Designing a minibinder against ferritin

The target was ferritin from a Marinimicrobia bacterium.

Target sequence: MKSKKVIEKLNDQISLEQIASQAYLGMAMWSEQNSFEGAANFFYAQSDEERSHMLKIVRYINSIGAEAIISSVDGASTNYSSLDALVSQGLENEKRVTAAIHELSTVALAEGDYQSFNFLQWFIVEQAEEEQKFQTIIDKFELLGTDGRALYSVDKFMGRMSTSETEEEISS

Starting minibinder sequence: MSEEWLKILLEKVESMSPDDAKDIYKVLVKIKKKINNDDDDDDDDDDGDSFLIAQILEAIFEKLSQ

Folding the sequences together gives this model.
Amino acid sequence: MKSKKVIEKLNDQISLEQIASQAYLGMAMWSEQNSFEGAANFFYAQSDEERSHMLKIVRYINSIGAEAIISSVDGASTNYSSLDALVSQGLENEKRVTAAIHELSTVALAEGDYQSFNFLQWFIVEQAEEEQKFQTIIDKFELLGTDGRALYSVDKFMGRMSTSETEEEISS
Amino acid sequence: MSEEWLKILLEKVESMSPDDAKDIYKVLVKIKKKINNDDDDDDDDDDGDSFLIAQILEAIFEKLSQ
């Protein structure tokens, strides 16, 4: 039987992944409504990806004989000013998830729960890729600015990122 | 993998069960391979981590060789 503390933090992480999925869905809806088709596709894919992360944790908790708990979460924000603001918020969201995974991993290690620590290392690697994904988009805005031409160019880039990520997942 | 975790793992190797040590060994070998395969372009922070990983792997090997 795993530590009660580790199980509680794993369940907290389910909620954080669920919140992330919901936030990206809100960003996808905003992007679509504002005619940023590439960004919309990117954020819809991100929403799906965060949901898969949530389910990975759920399945892990079940596999160790503990109880997975799905809690309520707040609705997604609709208060966005611009595409570059969305991307900046996305990076901040990813950094919060990374910090939570790091804290959970530290607790697992302190409790001698090496199985859970090992399980969480997949997320450590994944979060580095997620943060880099958003940083790459931010770097484009830094290079191009945030005027209408830059927004158009970055929007198309984000759409291409979504397509490339799908192809990579299929091949692996 | 944070340097903090690697230091904690090194300290805990002696108290680990053989099964836990085997599992940690497998994870660390994969991490070490990934570091080497990423072609050390701009990732200088991994030098300290590689040293600690090697120490942990050696300690596990010695533990399991009893």
């Amino acid at each position: 039987m795993k530590s009660k503390k580790v199980i509680e933090k794993l369940n907290d992480q389910i909620s954080l992944e669920q919140i992330a999925s919901q936030a990206y869905l809100g960003m996808a809806m905003w992007s679509e409504q504002n005619s940023f088709e590439g960004a919309a596709n990117f954020f819809y894919a991100q929403s799906d990806e965060e949901r898969s992360h949530m389910l990975k944790i759920v399945r892990y908790i079940n596999s160790i004989g503990a109880e997975a708990i799905i809690s309520s979460v707040d609705g997604a924000s609709t208060n966005y000013s611009s595409l570059d603001a969305l991307v900046s918020q996305g990076l901040e969201n990813e950094k919060r998830v990374t910090a939570a995974i790091h804290e959970l991993s530290t607790v697992a290690l302190a409790e001698g729960d090496y199985q859970s620590f090992n399980f969480l290392q997949w997320f450590i690697v994944e979060q580095a890729e997620e943060e880099q994904k958003f940083q790459t988009i931010i770097d484009k805005f830094e290079l191009l600015g945030t005027d209408g031409r830059a927004l158009y160019s970055v929007d198309k880039f984000m759409g291409r990122m979504s397509t490339s990520e799908t192809e990579e997942e299929i091949s692996s | 993998m944070s340097e903090e975790w690697l230091k904690i793992l090194l300290e805990k190797v002696e108290s680990m069960s053989p099964d836990d040590a085997k599992d940690i060994y497998k994870v660390l070998v994969k991490i070490k391979k990934k570091i080497n395969n990423d072609d050390d372009d701009d990732d200088d922070d991994d030098d300290g981590d590689s040293f600690l990983i090697a120490q942990i792997l050696e300690a596990i090997f010695e533990k399991l060789s009893q």

All structures and binding changes described here were predicted by computer, not measured.

Round 1. I'd call L9M+M16F+D23S a heavy loser for predicted binding, so the starting design stayed. Binder Leu9, in helix 1, had rested against target Leu109, Tyr114 and Phe117. The binder's loop residue Met16 had also met Tyr114, while its Asp23 only grazed target Asn118. The variant could not be placed reliably on ferritin. Reshaping two hydrophobic contacts may have spoiled the fit, but no single replacement could be blamed.

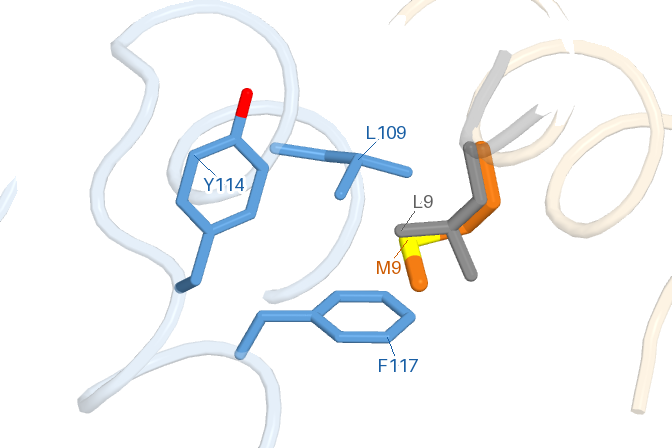
L9M overlaid on the earlier pose, with the old side chain gray, the new one orange, and target Leu109, Tyr114 and Phe117 blue. Only one of the repeated predictions is pictured each time, with dashes for its possible hydrogen bonds; the text goes by what most predictions agree on, which may be fewer bonds.

Round 2. I8M+F61E was likely an improvement in modelled binding, and became the best design so far. In helix 1, binder Ile8 had touched target Leu109, whereas the longer, flexible methionine also reached Thr106 and Ala110. Binder position 61, in helix 3, made no lasting contact either way. Broader nonpolar packing was a plausible cause, though other contacts shifted too: binder Trp5 moved its hydrogen bond from target Thr106 to His102.

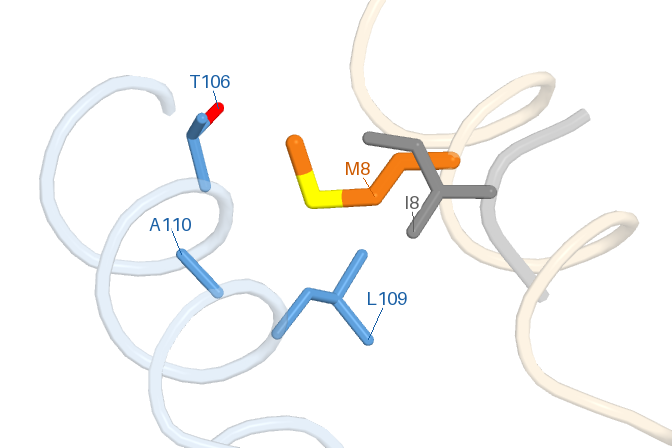
I8M with target Thr106, Leu109 and Ala110.

Round 3. E4L+V27T+K34V likely favored complex formation, by the prediction, and all three were kept. In helix 2, binder Thr27 stayed against target Gln121 and traded valine's packing on Asn118 for a hydrogen bond. Binder Val34 gave up lysine's salt bridge to target Glu129 and most of its contact with Val125, while binder position 4 remained marginal. The new hydrogen bond may have offset those losses, but it was not tested alone.

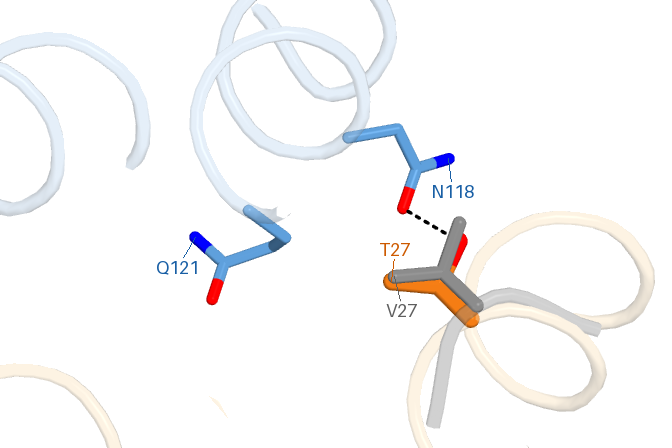
V27T with target Asn118 and Gln121.

Round 4. I'd call D23I+G48I a loser for predicted binding, and it was dropped. Binder Ile23, in helix 2, settled against target Asn118, which aspartate had only brushed. Binder position 48, in helix 3, stayed out of the interface, and binder Trp5 lost contact with target Gln121. A bulky replacement for glycine might have disturbed the binder's fold, but the contacts did not settle the cause.

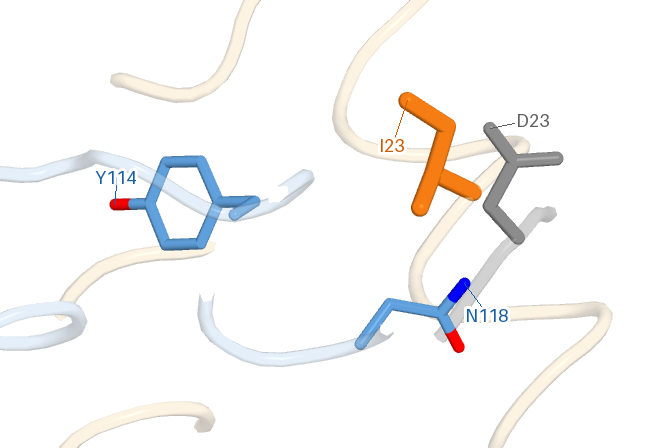
D23I with target Tyr114 and Asn118.

Round 5. W5M+T27V was likely a major setback for computed binding. Binder Trp5, in helix 1, had spread across target His102, Ser105, Phe117, Gln121 and Ile124, donating a hydrogen bond to His102. Methionine kept only Ser105 and Phe117, and binder Val27 lost the hydrogen bond to target Asn118. A thin side chain probably could not cover the same surface as a broad indole ring, though both replacements could have contributed.

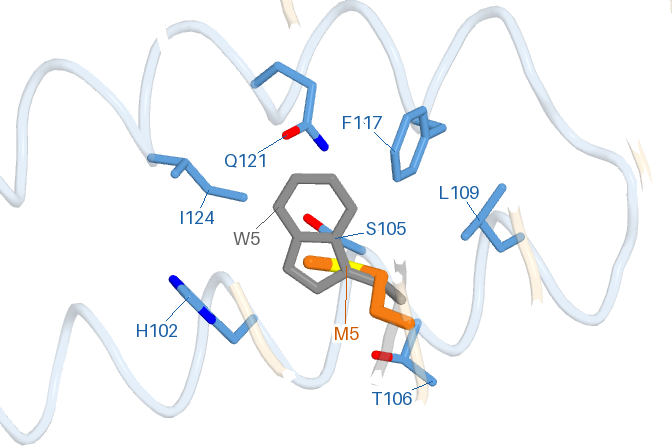
W5M with target residues including His102, Ser105, Phe117 and Ile124.

Round 6. I31E+V34R likely favored complex formation in the model, giving a new best design so far. Both replacements lay in helix 2. Glu31 let go of target Gln121, and Arg34, like valine, only skimmed target Val125. Elsewhere, binder Met1 picked up target Phe117 and Gln121, and binder Trp5 returned its hydrogen bond to target Thr106. Charged side chains may have suited the watery rim of the interface, but their own contacts did not explain the gain.

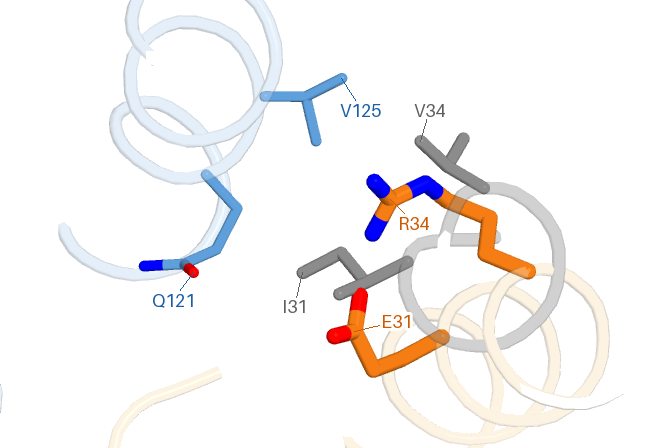
I31E+V34R with target Gln121 and Val125.

Round 7. I'd call M1A+S15I a loser for expected binding. Met1, at the binder's N-terminus, had leaned on target Phe117 and Gln121, but the much shorter alanine met His102 instead. Binder position 15, at the end of helix 1, hardly reached target Tyr114 with either side chain, and binder Leu9 slipped off that ring. Reduced packing against the two aromatic residues was a reasonable explanation.

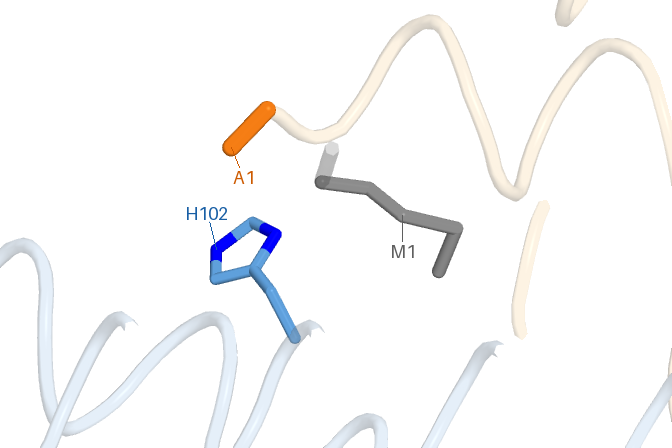
M1A with target His102, the old binder overlaid on the new pose.

Round 8. L9F+M16L was likely a severe setback for predicted binding. Binder Leu9 had fitted among target Leu109, Tyr114 and Phe117, with binder Met16 also against Tyr114, and the variant had no dependable bound arrangement. As in round 1, both positions stayed hydrophobic, which suggested that shape mattered at one or both.

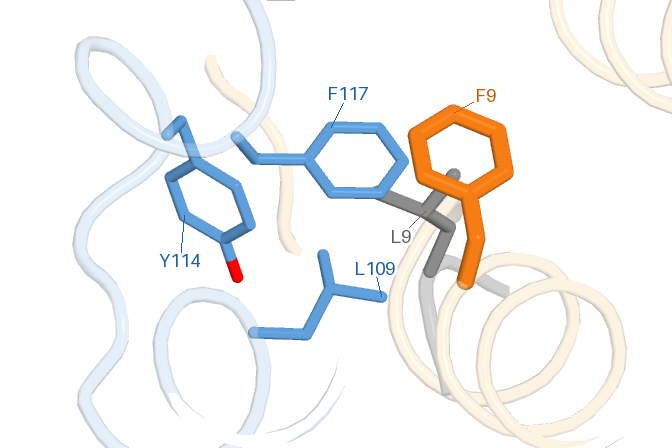
L9F with target Leu109, Tyr114 and Phe117.

Round 9. D23I+T27V was predicted to favor complex formation, and both replacements were carried forward. Binder Ile23 lay against target Gln115 and Asn118, where aspartate had scarcely made contact, and binder Val27 packed against Asn118 in place of the hydrogen bond. A helical turn apart, the two may have formed a continuous nonpolar surface. Each had appeared in a losing pair, in rounds 4 and 5, so those losses may have reflected their partners or the surrounding sequence.

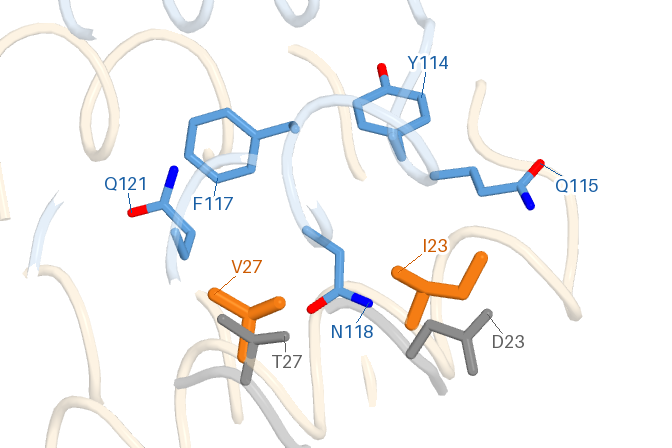
D23I+T27V with target residues including Gln115, Asn118 and Gln121.

Round 10. I'd call L4E+D41A neutral for predicted binding, and the best design so far was unchanged. Binder Leu4 had grazed target Thr106, and glutamate merely grazed His102 as well. Binder loop position 41 had no stable contact before or after, so there was probably little to gain or lose.

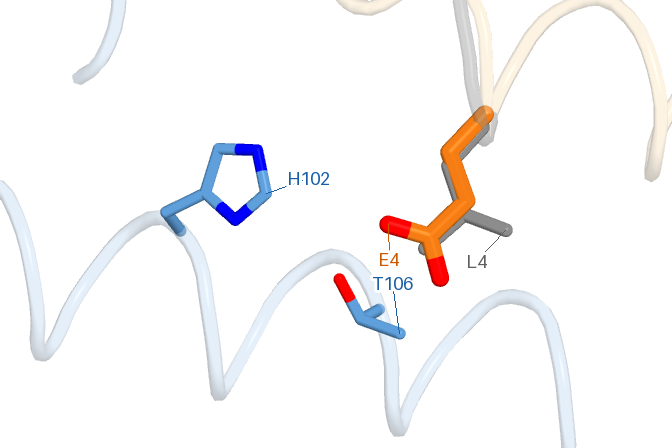
L4E with target His102 and Thr106.

Round 11. D38S+I56T was likely a wash in the model, and was not kept. Neither binder position 38 in helix 2 nor 56 in helix 3 held on to ferritin before or after, which may be why losing a charge and adding polarity mattered so little.

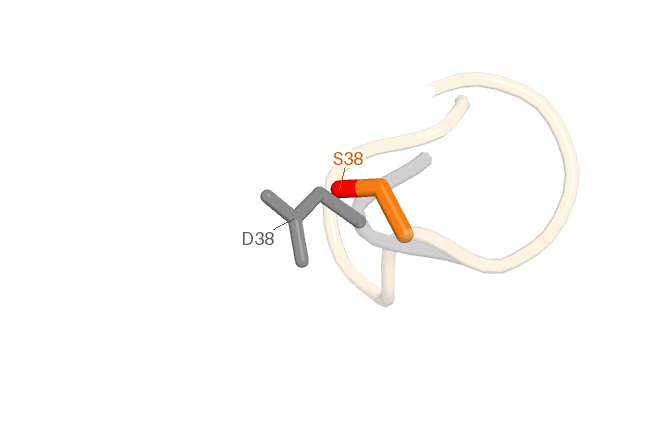
D38S, with no target residue near enough to draw.

Round 12. L4V+M8P+I24A was predicted to strongly disfavor complex formation. Binder Met8 had covered target Leu109 and Ala110, and binder Ile24, in helix 2, had pressed on target Tyr114, while binder Leu4 was peripheral. No convincing complex emerged. Proline lacks the backbone hydrogen that a helix needs and may have bent helix 1, while alanine may have left a gap beside Tyr114.

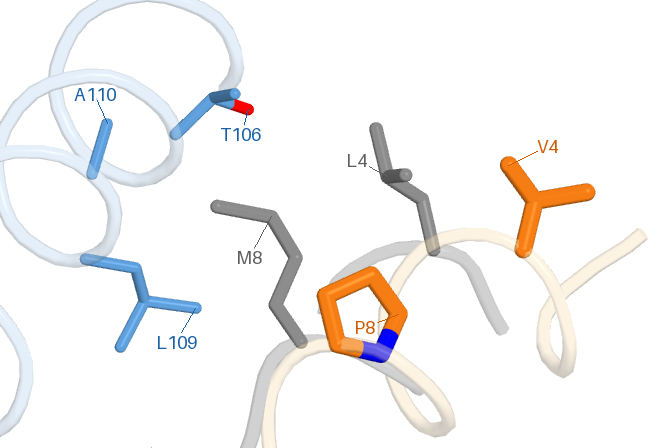
L4V+M8P overlaid on the earlier pose, with target Thr106, Leu109 and Ala110.

Round 13. I'd call S2T+W5M a big loser for computed binding. Binder Ser2, in the opening loop, had no steady partner, but binder Trp5 had contacted target His102, Ser105, Leu109, Phe117 and Ile124 and hydrogen-bonded to Thr106. The variant's position on ferritin was uncertain. Since S2T was a mild change, the missing tryptophan was the stronger suspect.

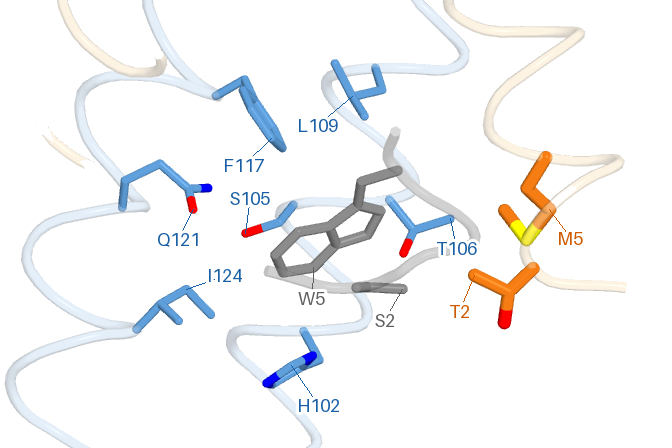
S2T+W5M overlaid on the earlier pose, with target residues including His102, Thr106 and Phe117.

Round 14. W5M+G48I was likely a large setback for modelled binding. Binder Gly48 had been outside the interface and binder Trp5 at its heart, and again no trustworthy placement was found. W5M had now fared badly with three different partners, pointing to a need for the indole, although G48I might have added its own cost.

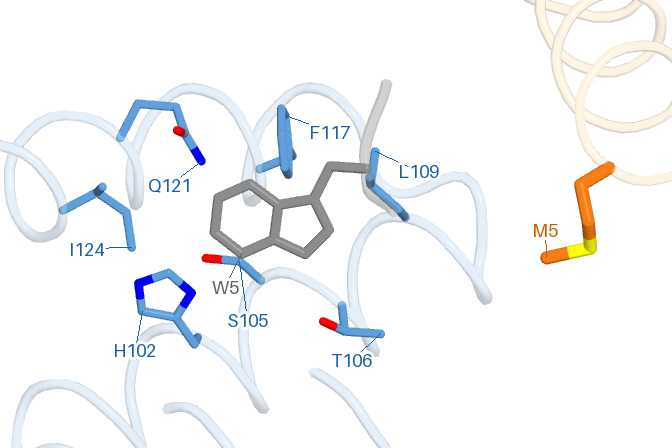
W5M overlaid on the earlier pose, with target residues including Ser105, Leu109 and Ile124.

Round 15. D43S+D49S likely left predicted complex formation unaffected, and was set aside. Binder Asp43 in the acidic loop and Asp49 in helix 3 had no persistent contact with ferritin, nor did the serines. These two charges seemed dispensable.

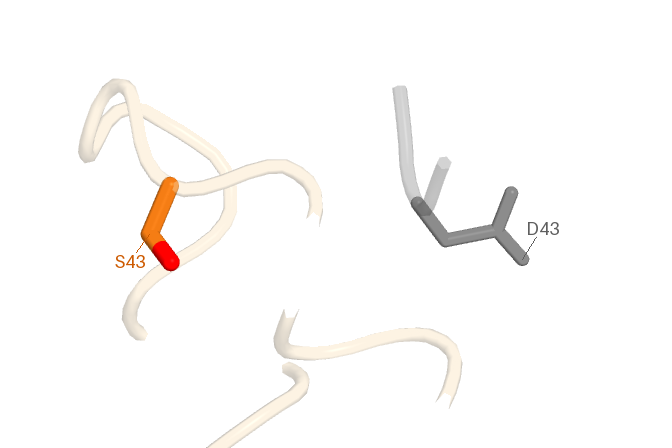
D43S, with the old binder overlaid on the new pose and no target residue near enough to draw.

Round 16. I'd call M1I+L4N+K12W a loser by a wide margin for predicted binding. Binder Lys12, in helix 1, had lain along target Tyr114 and hydrogen-bonded to the backbone of Leu109. The variant bound differently in the model: its Trp12 contacted target His102, Ser105, Thr106, Leu109 and Phe117, with hydrogen bonds to Thr106 and the His102 backbone, while its positions 1 and 4 lost touch. This was largely the patch binder Trp5 had occupied, so a second tryptophan may have pulled the binder out of register.

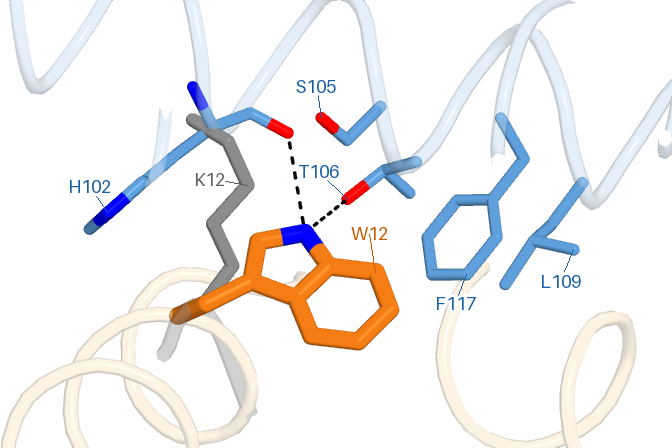
K12W with target His102, Ser105, Thr106, Leu109 and Phe117, the old binder overlaid on the new pose.

Round 17. M1I+D20E was likely a serious setback for expected binding. Binder Met1 had rested on target Phe117, and binder Asp20, in helix 2, on target Tyr114. Although both replacements were chemically conservative, the variant had no reliable placement. Branching at position 1 or extra length at position 20 may have fitted poorly against those rings.

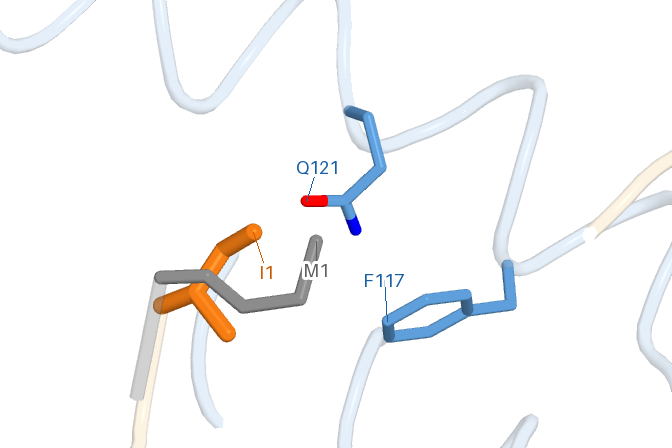
M1I overlaid on the earlier pose, with target Phe117 and Gln121.

The best design overall came from round 9 and carried E4L+I8M+D23I+I31E+K34R+F61E, with position 27 back at its original valine. It was predicted to bind far better than the start, with a confidently modelled interface.

Final sequence: MSELWLKMLLEKVESMSPDDAKIIYKVLVKEKKRINNDDDDDDDDDDGDSFLIAQILEAIEEKLSQ

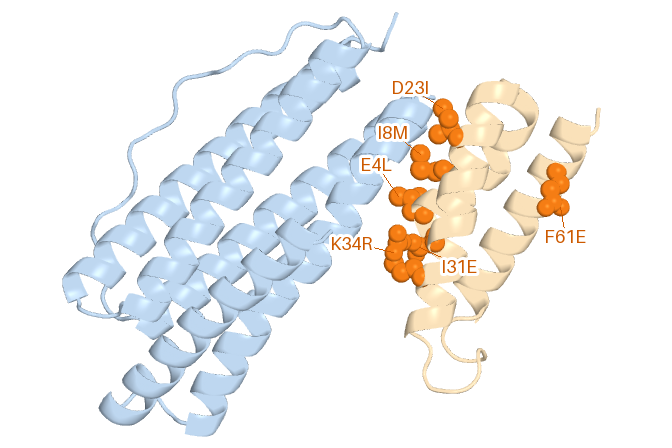
The final complex, with ferritin pale blue, the binder pale orange, and side chains that differ from the start as orange spheres.

The predictions favored a binder that covered target Leu109, Tyr114 and Phe117 with closely fitting side chains. On binder helix 1, that meant a broad, hydrogen-bonding tryptophan at 5, a flexible methionine at 8, leucine at 9 and a lysine at 12 that reached the target backbone. Binder Met1 lay on target Phe117, while binder Met16, Asp20 and Ile24 gathered around target Tyr114. On helix 2, the preferred combination had branched nonpolar residues at 23 and 27 against target Asn118, and charged ones at 31 and 34 on the rim.

Because replacements always came in groups, these preferences remained inferences. The predictions argued against removing Trp5, reshaping positions 9 and 16 together, putting proline in helix 1, adding a tryptophan at 12, or disturbing positions 1, 20 and 24. Both variants with isoleucine at 48 also lost, and trimming acidic residues away from the interface brought no predicted benefit.